User: What surface of the target does this nanobody cover? The target is the DUF3077 domain-containing protein from Pasteurellaceae, and the sequence may be one domain of it.
Target sequence: MTNQIPTHCALSLKNTGKLNSAIERAKAILTLIRNDGADSENLENGAFYTSEDVIRTALGVASDLLEQAEQSSKVDFYLTREGKGNE
Starting nanobody sequence: EVQLVESGGGLVQPGGSLRLSCAASGSISSILLMAWYRQAPGKGRELVAGITSFGGTGYADSVKGRFTISRDNAKNTLYLQMNSLRPEDTAVYYCAFSKTFTMSEETTDYWGQGTLVTVSS

A model of the two together, with the target as the first chain:
């Protein structure tokens, strides 16, 4: 058996779908919150149309999704020989 | 341009602990993957631990459970906490930063100068 000394690493492809989905879902939630009431001259400056409790819950979900993205971004270690495919 | 300076190496007895630091100067906003390599005398460089810009980590089997990679974005500093050190951990340790999510000795964008860790009785 050859030496098992890792020389290469990369963001794991194993969980790419979970990583991308978590980021896209978090972005969607944050976009909705950012835009809530942003165009209104009928609200106090900085207020939301959506209730404070729902906003806090949505922020919590966005936070959980970003934590999932972190957990889905593992680093894989591997060994590459000279001539892997084309050098 | 990014410059990397490692510190924290030294002489320690087996079973001891050290924390290595890699301070980065310049903007690291383009850095997507950071890692620690090590090189023992007469051997090639080997990966020890890596961390992505998303915060996910990976470790070489020889160090899993003993070493922890982490970073402090406010200080632009990468860390390696090394516990339960063994004589075979003796090496010069290098930090490495990459602008992509892949890294190798030949494709790393920035290297530090290295810090020596000696584990001996």
């Amino acid at each position: 058996m050859t030496n098992q000394i890792p020389t290469h690493c990369a963001l794991s492809l194993k969980n790419t779908g979970k990583l991308n989905s978590a980021i896209e879902r978090a972005k969607a939630i944050l976009t909705l919150i950012r835009n809530d009431g942003a165009d209104s001259e009928n609200l106090e400056n900085g207020a939301f149309y959506t209730s404070e409790d729902v906003i806090r819950t949505a922020l919590g979900v966005a936070s959980d999704l970003l934590e999932q993205a972190e957990q889905s971004s593992k680093v894989d270690f591997y060994l590459t020989r000279e001539g892997k495919g084309n050098e | 341009e990014v410059q990397l300076v490692e510190s924290g190496g030294g002489l320690v007895q087996p079973g001891g602990s050290l924390r290595l630091s890699c301070a980065a100067s310049g903007s690291i906003s383009s850095i997507l993957l950071m890692a620690w390599y090590r090189q023992a005398p007469g051997k090639g460089r080997e990966l020890v631990a890596g961390i992505t810009s998303f915060g996910g980590t990976g470790y070489a089997d020889s160090v899993k459970g003993r070493f922890t990679i982490s970073r402090d974005n406010a200080k632009n500093t990468l860390y390696l906490q090394m516990n339960s050190l063994r004589p075979e951990d003796t090496a010069v340790y290098y930090c490495a930063f990459s602008k992509t999510f892949t890294m190798s000795e030949e494709t790393t964008d920035y290297w530090g100068q290295g810090t020596l860790v000696t584990v001996s009785s």

Advisor: Mostly a greasy one with a polar edge. The target offers strand residues I5 to A10 and F77, with L11 and V75 in loops beside them, and a helical patch of L19, I23 and S73. In the starting pose, the binder's CDR2 reaches the helices and V75, its CDR3 lines up along H8 to L11, and framework residues such as L47 cover P6 and F77. Numbers run sequentially along each chain. Poses and outcomes alike are computed by a structure prediction model, and no experiment has tested them.

User: Start with CDR3. M103 lies against the target's C9 and shares a backbone-to-backbone hydrogen bond with it. What does M103I do?

Advisor: It is strongly disfavored by the calculation, so the starting design remains the running best. The model no longer settles on a pose, leaving no new contacts to compare. Both side chains are hydrophobic, so the old contacts don't explain the size of the drop.

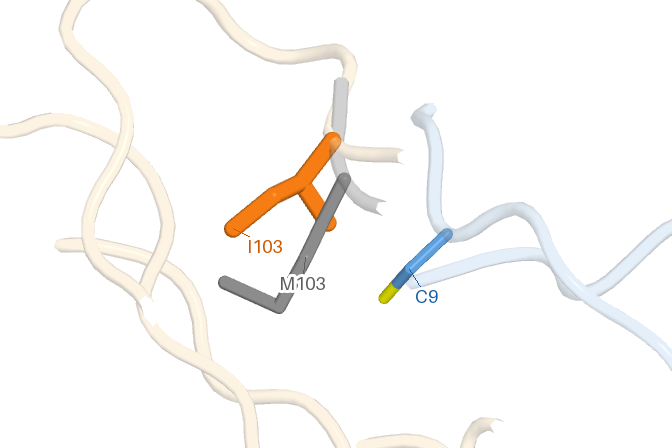
M103I in close-up, with the old side chain in gray, the new one in orange and the target's C9 in blue. These views use one predicted model apiece and draw its polar contacts as dashes; a bond that most other predictions lack is treated as absent in the text.

User: Next, a pair: G55N in CDR2 and T102L in CDR3. G55 only grazes the target's E70 and S73, while T102 rests on its A10.

Advisor: Predicted binding is reduced, though less drastically, and neither mutation is kept. N55 still grazes S73, and L102 still covers A10. Nearby, the binder's T52 gives up L11 and its side-chain hydrogen bond to the backbone of S73, while F101 gains L19. Perhaps the lost polar bond matters, but the pair can't be separated.

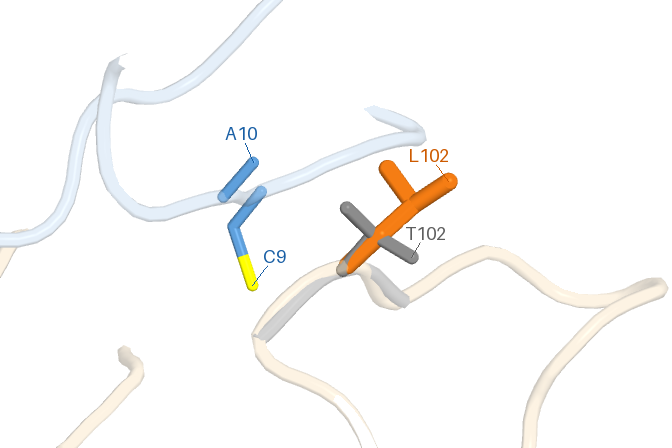
T102L near the target's C9 and A10, with the old binder laid onto the new pose.

User: What about three neighbors in CDR2: F54L+G56D+T57Q?

Advisor: This candidate is expected to reduce affinity severely, and the running best stands. There, F54 fills a spot between the target's L19, I23 and S73, G56 makes a backbone hydrogen bond to S73, and T57 pairs backbone to backbone with V75. None of these survives in a dependable pose. Leucine is smaller than phenylalanine and may fill the spot less well, but three changes at once hide the cause.

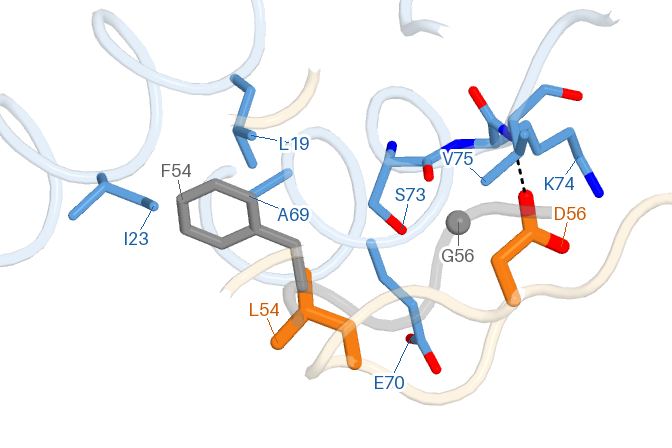
F54L and G56D beside the target's L19, I23, A69, E70, S73, K74 and V75.

User: And G56N+F101L, joining CDR2 to CDR3?

Advisor: Strongly disfavored by the calculation; neither mutation is carried forward. G56 bonds through its backbone to the target's S73. F101 covers L11 and also pairs with it backbone to backbone. With both changed, the pose is lost. Asparagine's added side chain may crowd the spot where glycine sat, yet F101L could equally be to blame.

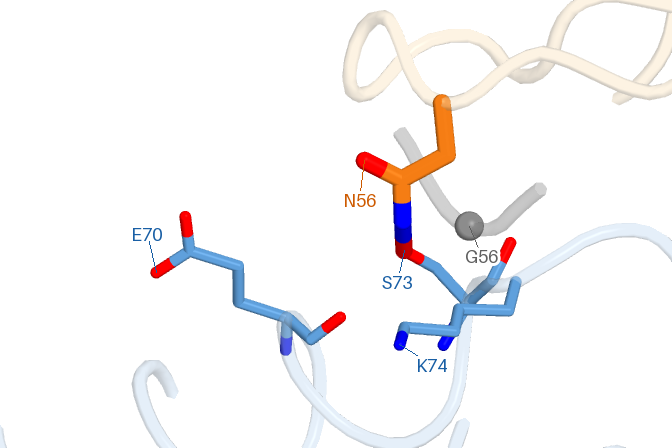
G56N beside the target's E70, S73 and K74.

User: G58, also in CDR2, merely brushes the target's V75 and F77. What does G58S change?

Advisor: Predicted binding is improved, and G58S joins the running best. S58 now rests against V75 and F77, and its side chain hydrogen-bonds to the backbone of V75. The gain comes despite losses: L33 leaves C9, and T57 drops its backbone pairing with V75. A small side chain that can hydrogen-bond probably suits this spot, where glycine had nothing to offer.

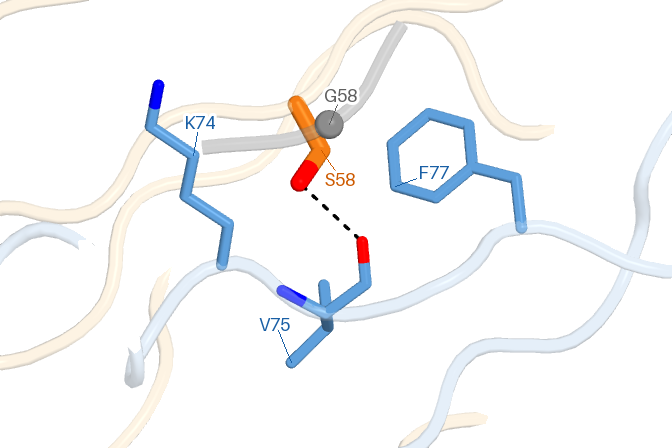
G58S beside the target's K74, V75 and F77.

User: With S58 in place, try F54N alone.

Advisor: It is expected to reduce affinity sharply, so F54 stays. The phenylalanine touches the target's L19, I23 and S73; with asparagine the model finds no reliable pose. The likely reason is polarity: asparagine is a poor partner for leucine and isoleucine. No other mutation shares the blame here.

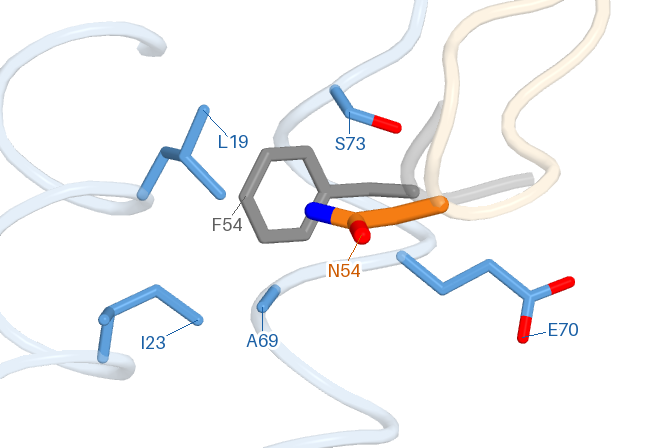
F54N near the target's L19, I23, A69, E70 and S73, with the variant laid onto the earlier design's pose.

User: How about two threonines in CDR3, F101T+S104T?

Advisor: Predicted binding is heavily reduced, and both are dropped. In the running best, F101 covers the target's L11 and L19 and pairs with L11 through the backbone, while S104 sits on H8. The pose dissolves. Threonine offers far less greasy surface than phenylalanine, which may explain it, though S104T is not ruled out.

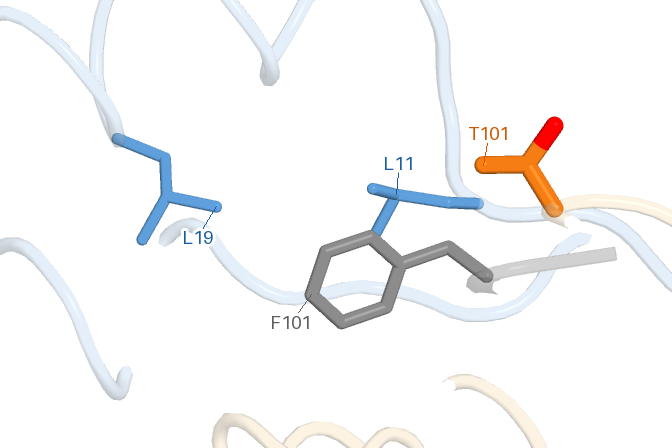
F101T beside the target's L11 and L19.

User: Then T57R+S58K+S104N, which brings two positive charges into CDR2?

Advisor: The calculation disfavors it strongly, and the running best is unchanged. T57 merely skims the target's K74, whereas S58 bonds to V75's backbone and S104 touches H8. No trustworthy pose remains. Positive charges near K74 would be expected to repel it, but the three mutations can't be told apart.

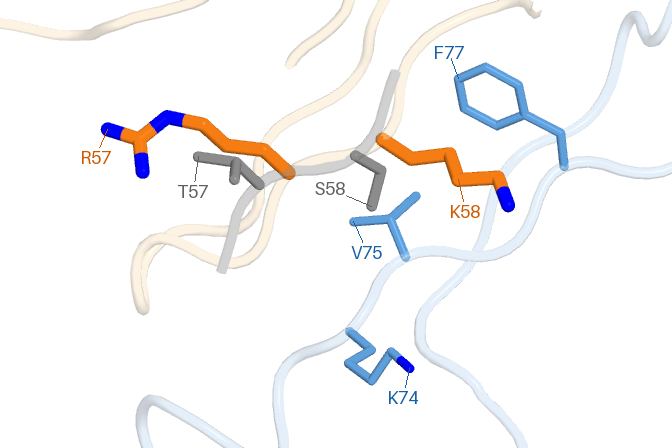
S58K and T57R beside the target's K74, V75 and F77.

User: S58 touches two hydrophobic residues, V75 and F77. Would S58L suit them?

Advisor: No, predicted binding is much reduced, and serine is retained. Leucine would seem to match those neighbors, yet the pose becomes unreliable. It is bulkier and cannot make serine's side-chain hydrogen bond to the backbone of V75, which plausibly outweighs the added grease.

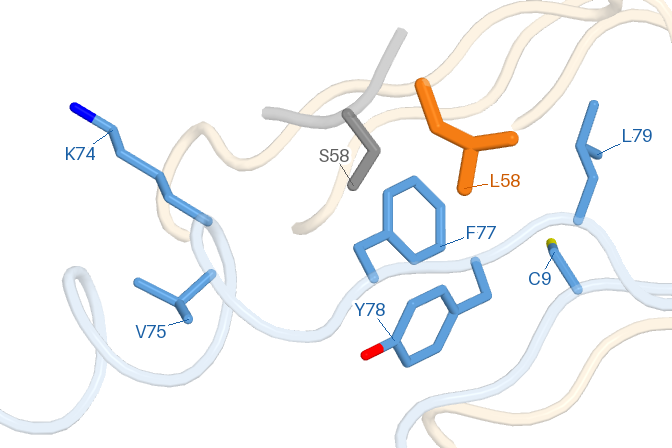
S58L beside the target's C9, K74, V75, F77, Y78 and L79.

User: Consider Y59I+F101V+S104R. Y59 sits at the end of CDR2, grazing the target's F77.

Advisor: A large predicted loss of affinity, so none of the three is kept. The running best has F101 on the target's L11 and L19 and S104 on H8, and no steady pose replaces that. Valine is hydrophobic but smaller than phenylalanine, so it may cover the two leucines poorly; the other two changes cloud that reading.

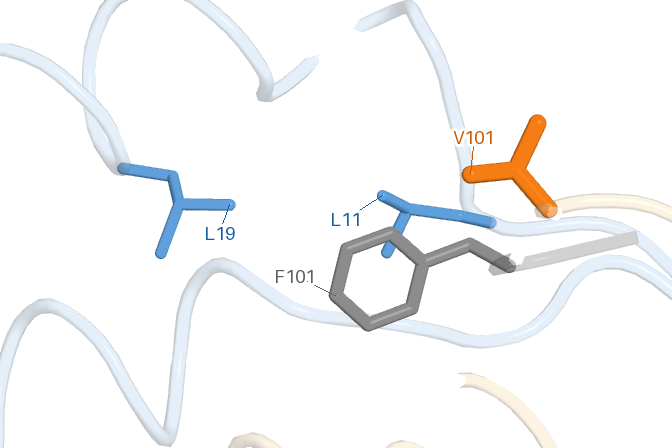
F101V beside the target's L11 and L19.

User: Back to position 103, this time with an aromatic: M103Y?

Advisor: Strongly disfavored by the calculation, and M103 remains. In the running best it holds the target's C9 only through the backbone-to-backbone hydrogen bond. The tyrosine version yields no confident placement. Its large ring may simply be too big here.

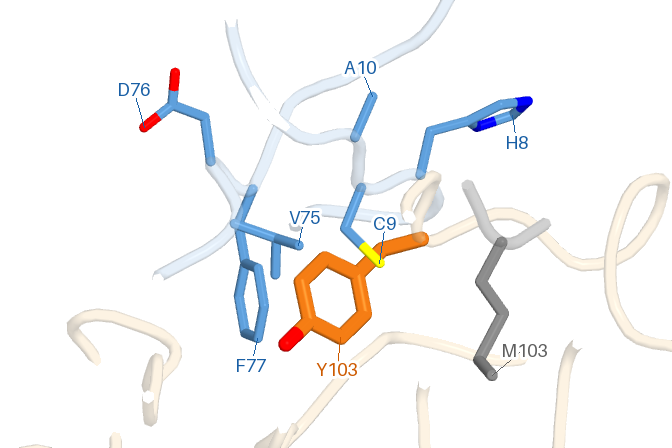
M103Y near the target's H8, C9, A10, V75, D76 and F77, with the variant laid onto the earlier design's pose.

User: And G50T+M103I? G50 is a CDR2 residue that just brushes the target's F77.

Advisor: This candidate is favored by the calculation, and both mutations enter the running best. T50 now lies against V75 and F77, while I103 keeps the backbone pairing with C9 and adds side-chain contact. K43 also reaches E82, though T52 loses its bond to S73's backbone. The extra side-chain surface at 50 may help. M103I did badly alone in the starting design, so its value appears to depend on its surroundings.

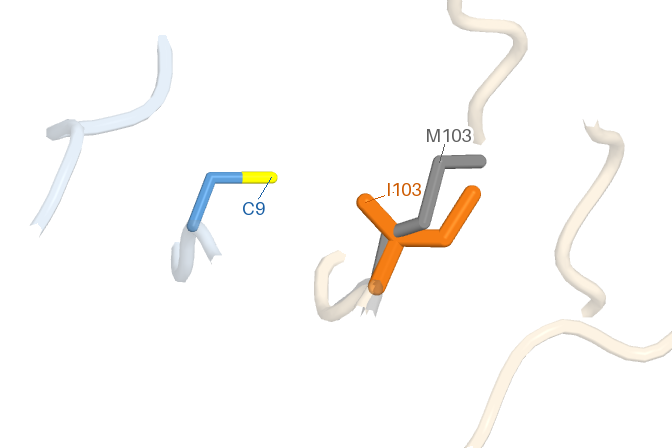
M103I beside the target's C9.

User: G56 now gets a larger test with G56H alone?

Advisor: Predicted binding falls steeply, and glycine stays. Oddly, H56 touches more of the target: E70, S73 and K74, with a side-chain hydrogen bond to the backbone of E70. But G56's own backbone bond to S73 is gone, F54 leaves I23, and T50 leaves V75. The bulk of histidine probably displaces better contacts.

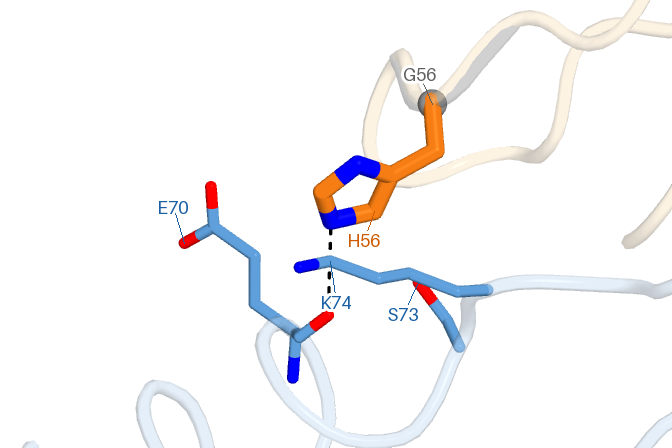
G56H beside the target's E70, S73 and K74, with the old binder laid onto the new pose.

User: What of two leucines, F54L+I103L?

Advisor: It is expected to reduce affinity plainly, though not drastically; neither is adopted. L103 keeps everything I103 had with the target's C9. L54 still meets L19 and S73 but no longer I23, consistent with its smaller size, so F54L is the likelier culprit, without proof.

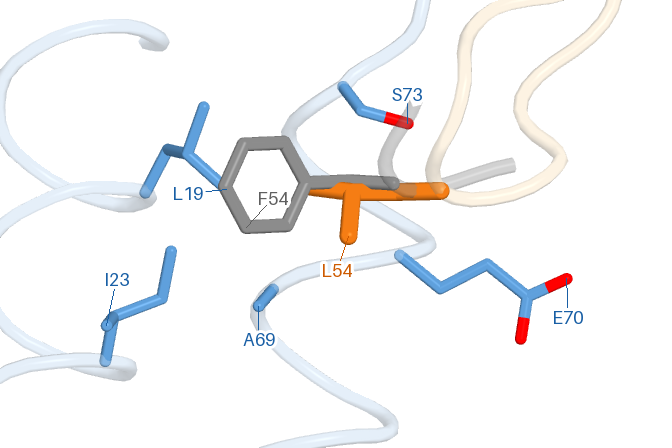
F54L beside the target's L19, I23, A69, E70 and S73.

User: Now T57Y+Y59V+F101E?

Advisor: Strongly disfavored, and the running best holds. T57 and Y59 make only glancing contact with the target's K74 and F77, while F101 covers L11 and L19. The pose is lost. A negative charge facing two leucines is a plausible cause, but the trio can't be untangled.

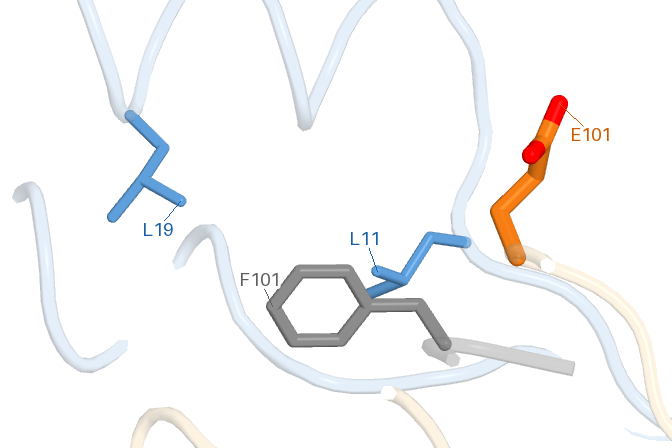
F101E beside the target's L11 and L19.

User: And Y59K+I103L?

Advisor: Predicted binding is essentially unchanged, so the running best is not replaced. K59 skims the target's F77 just as Y59 did, and L103 repeats I103's contacts with C9. Leucine and isoleucine are similar in size and greasiness, which fits the tie.

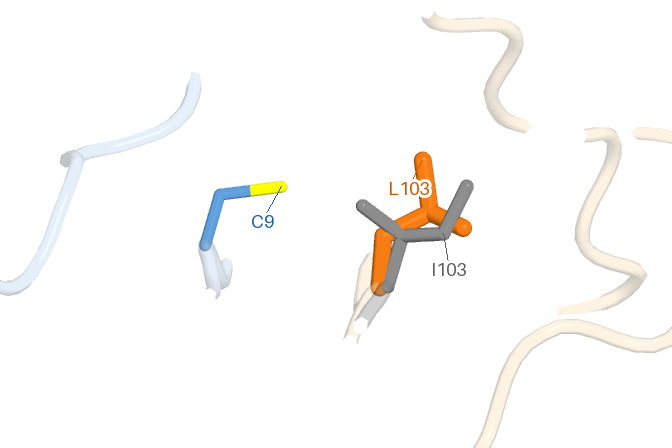
I103L beside the target's C9.

User: Try G55S+G56R+S104R, with two arginines.

Advisor: Predicted binding is greatly reduced, and all three are discarded. R56 touches the target's E70 and S73 but brings its positive charge close to K74, a likely source of repulsion. G56's backbone bond to S73 disappears, S55 has no lasting contact, and R104 still meets H8. Which mutation costs most is unclear.

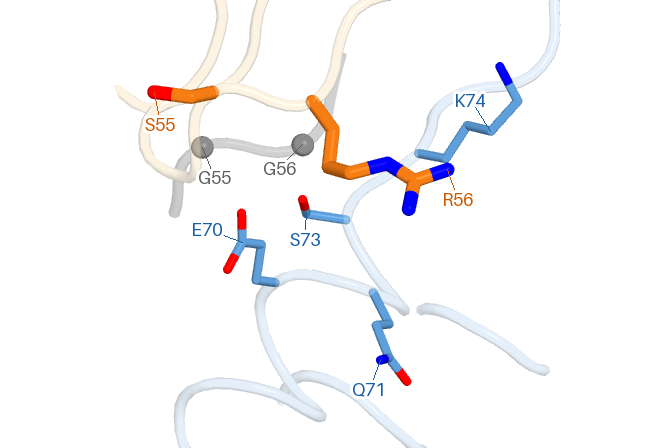
G56R and G55S beside the target's E70, Q71, S73 and K74.

User: F54V+F101L keeps both spots hydrophobic. How does it do?

Advisor: Badly: it is strongly disfavored, and both phenylalanines remain. V54 loses the target's I23, and L101 loses L19. Each replacement is smaller than phenylalanine, so reduced coverage is a reasonable inference, with the shares unknown.

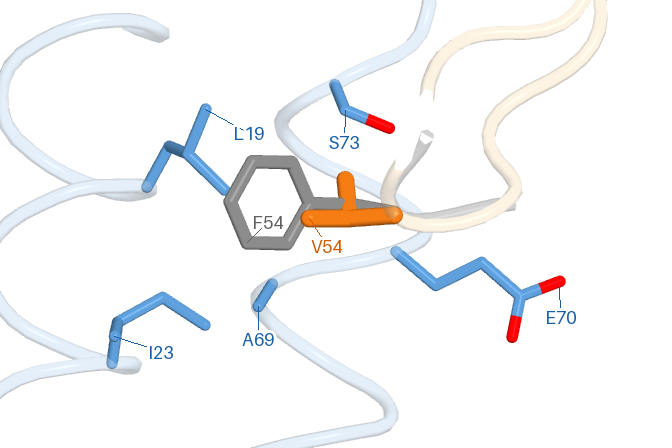
F54V beside the target's L19, I23, A69, E70 and S73.

User: Finally, T52S+T102H+T108A. T52 hydrogen-bonds to the target's S73, T102 sits on A10, and T108 touches nothing.

Advisor: Predicted binding is improved, and all three join the running best. S52 keeps the hydrogen bond to S73 while shedding some side-chain contact, H102 still covers A10, and A108 remains clear of the target. These contacts don't explain the gain, nor show which mutation brings it.

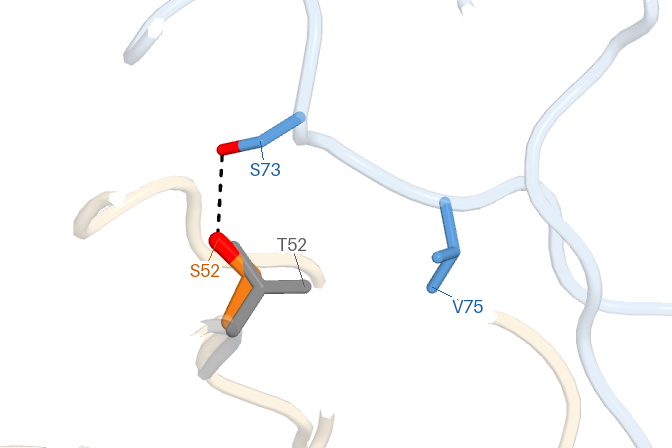
T52S beside the target's S73 and V75.

User: Which design comes out on top overall?

Advisor: That last candidate, carrying G50T, T52S, G58S, T102H, M103I and T108A. The calculation favors it by a large margin over the starting design, with a confident predicted interface.
Final nanobody sequence: EVQLVESGGGLVQPGGSLRLSCAASGSISSILLMAWYRQAPGKGRELVATISSFGGTSYADSVKGRFTISRDNAKNTLYLQMNSLRPEDTAVYYCAFSKTFHISEETADYWGQGTLVTVSS

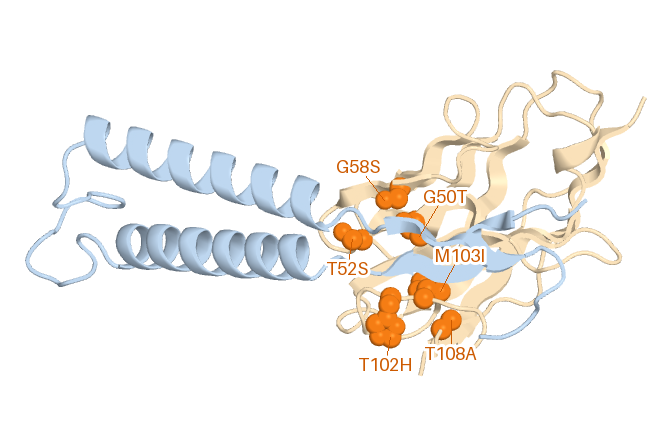
The whole final complex, with the target in pale blue, the binder in pale orange and the side chains that differ from the start as orange spheres.

User: So what does this target want from a binder?

Advisor: The predictions favor a large aromatic at 54, set against the target's L19, I23 and S73. Asparagine fails there alone, and leucine and valine appear only in losing combinations. Phenylalanine is also favored at 101, over L11 and L19, though every replacement tried there came with other changes.

At 56, glycine is the choice: histidine alone costs a great deal, even with more contacts, and aspartate, asparagine and arginine all sit in losing groups. At 58, small and polar wins. Serine beats glycine and leucine in single changes, with its side chain bonded to V75's backbone.

Position 103 favors a medium-sized hydrophobic residue beside C9. Tyrosine fails, leucine roughly matches isoleucine when paired with Y59K, and isoleucine's benefit depends on the rest of the design. Threonine at 50, serine at 52 and histidine at 102 belong to improved candidates, but none was tested alone. S52 does keep a hydrogen bond to S73.

In the framework, L47 covers P6, T7, C9 and F77, and K43 forms a predicted salt bridge with E82; both are worth preserving. What the predictions advise against is bulk at 56, polar replacement of F54, and, more tentatively, added positive charge near K74. S104 is best left alone too, since its replacements occur only in losing combinations. A higher count of contacts is no guarantee of a better prediction.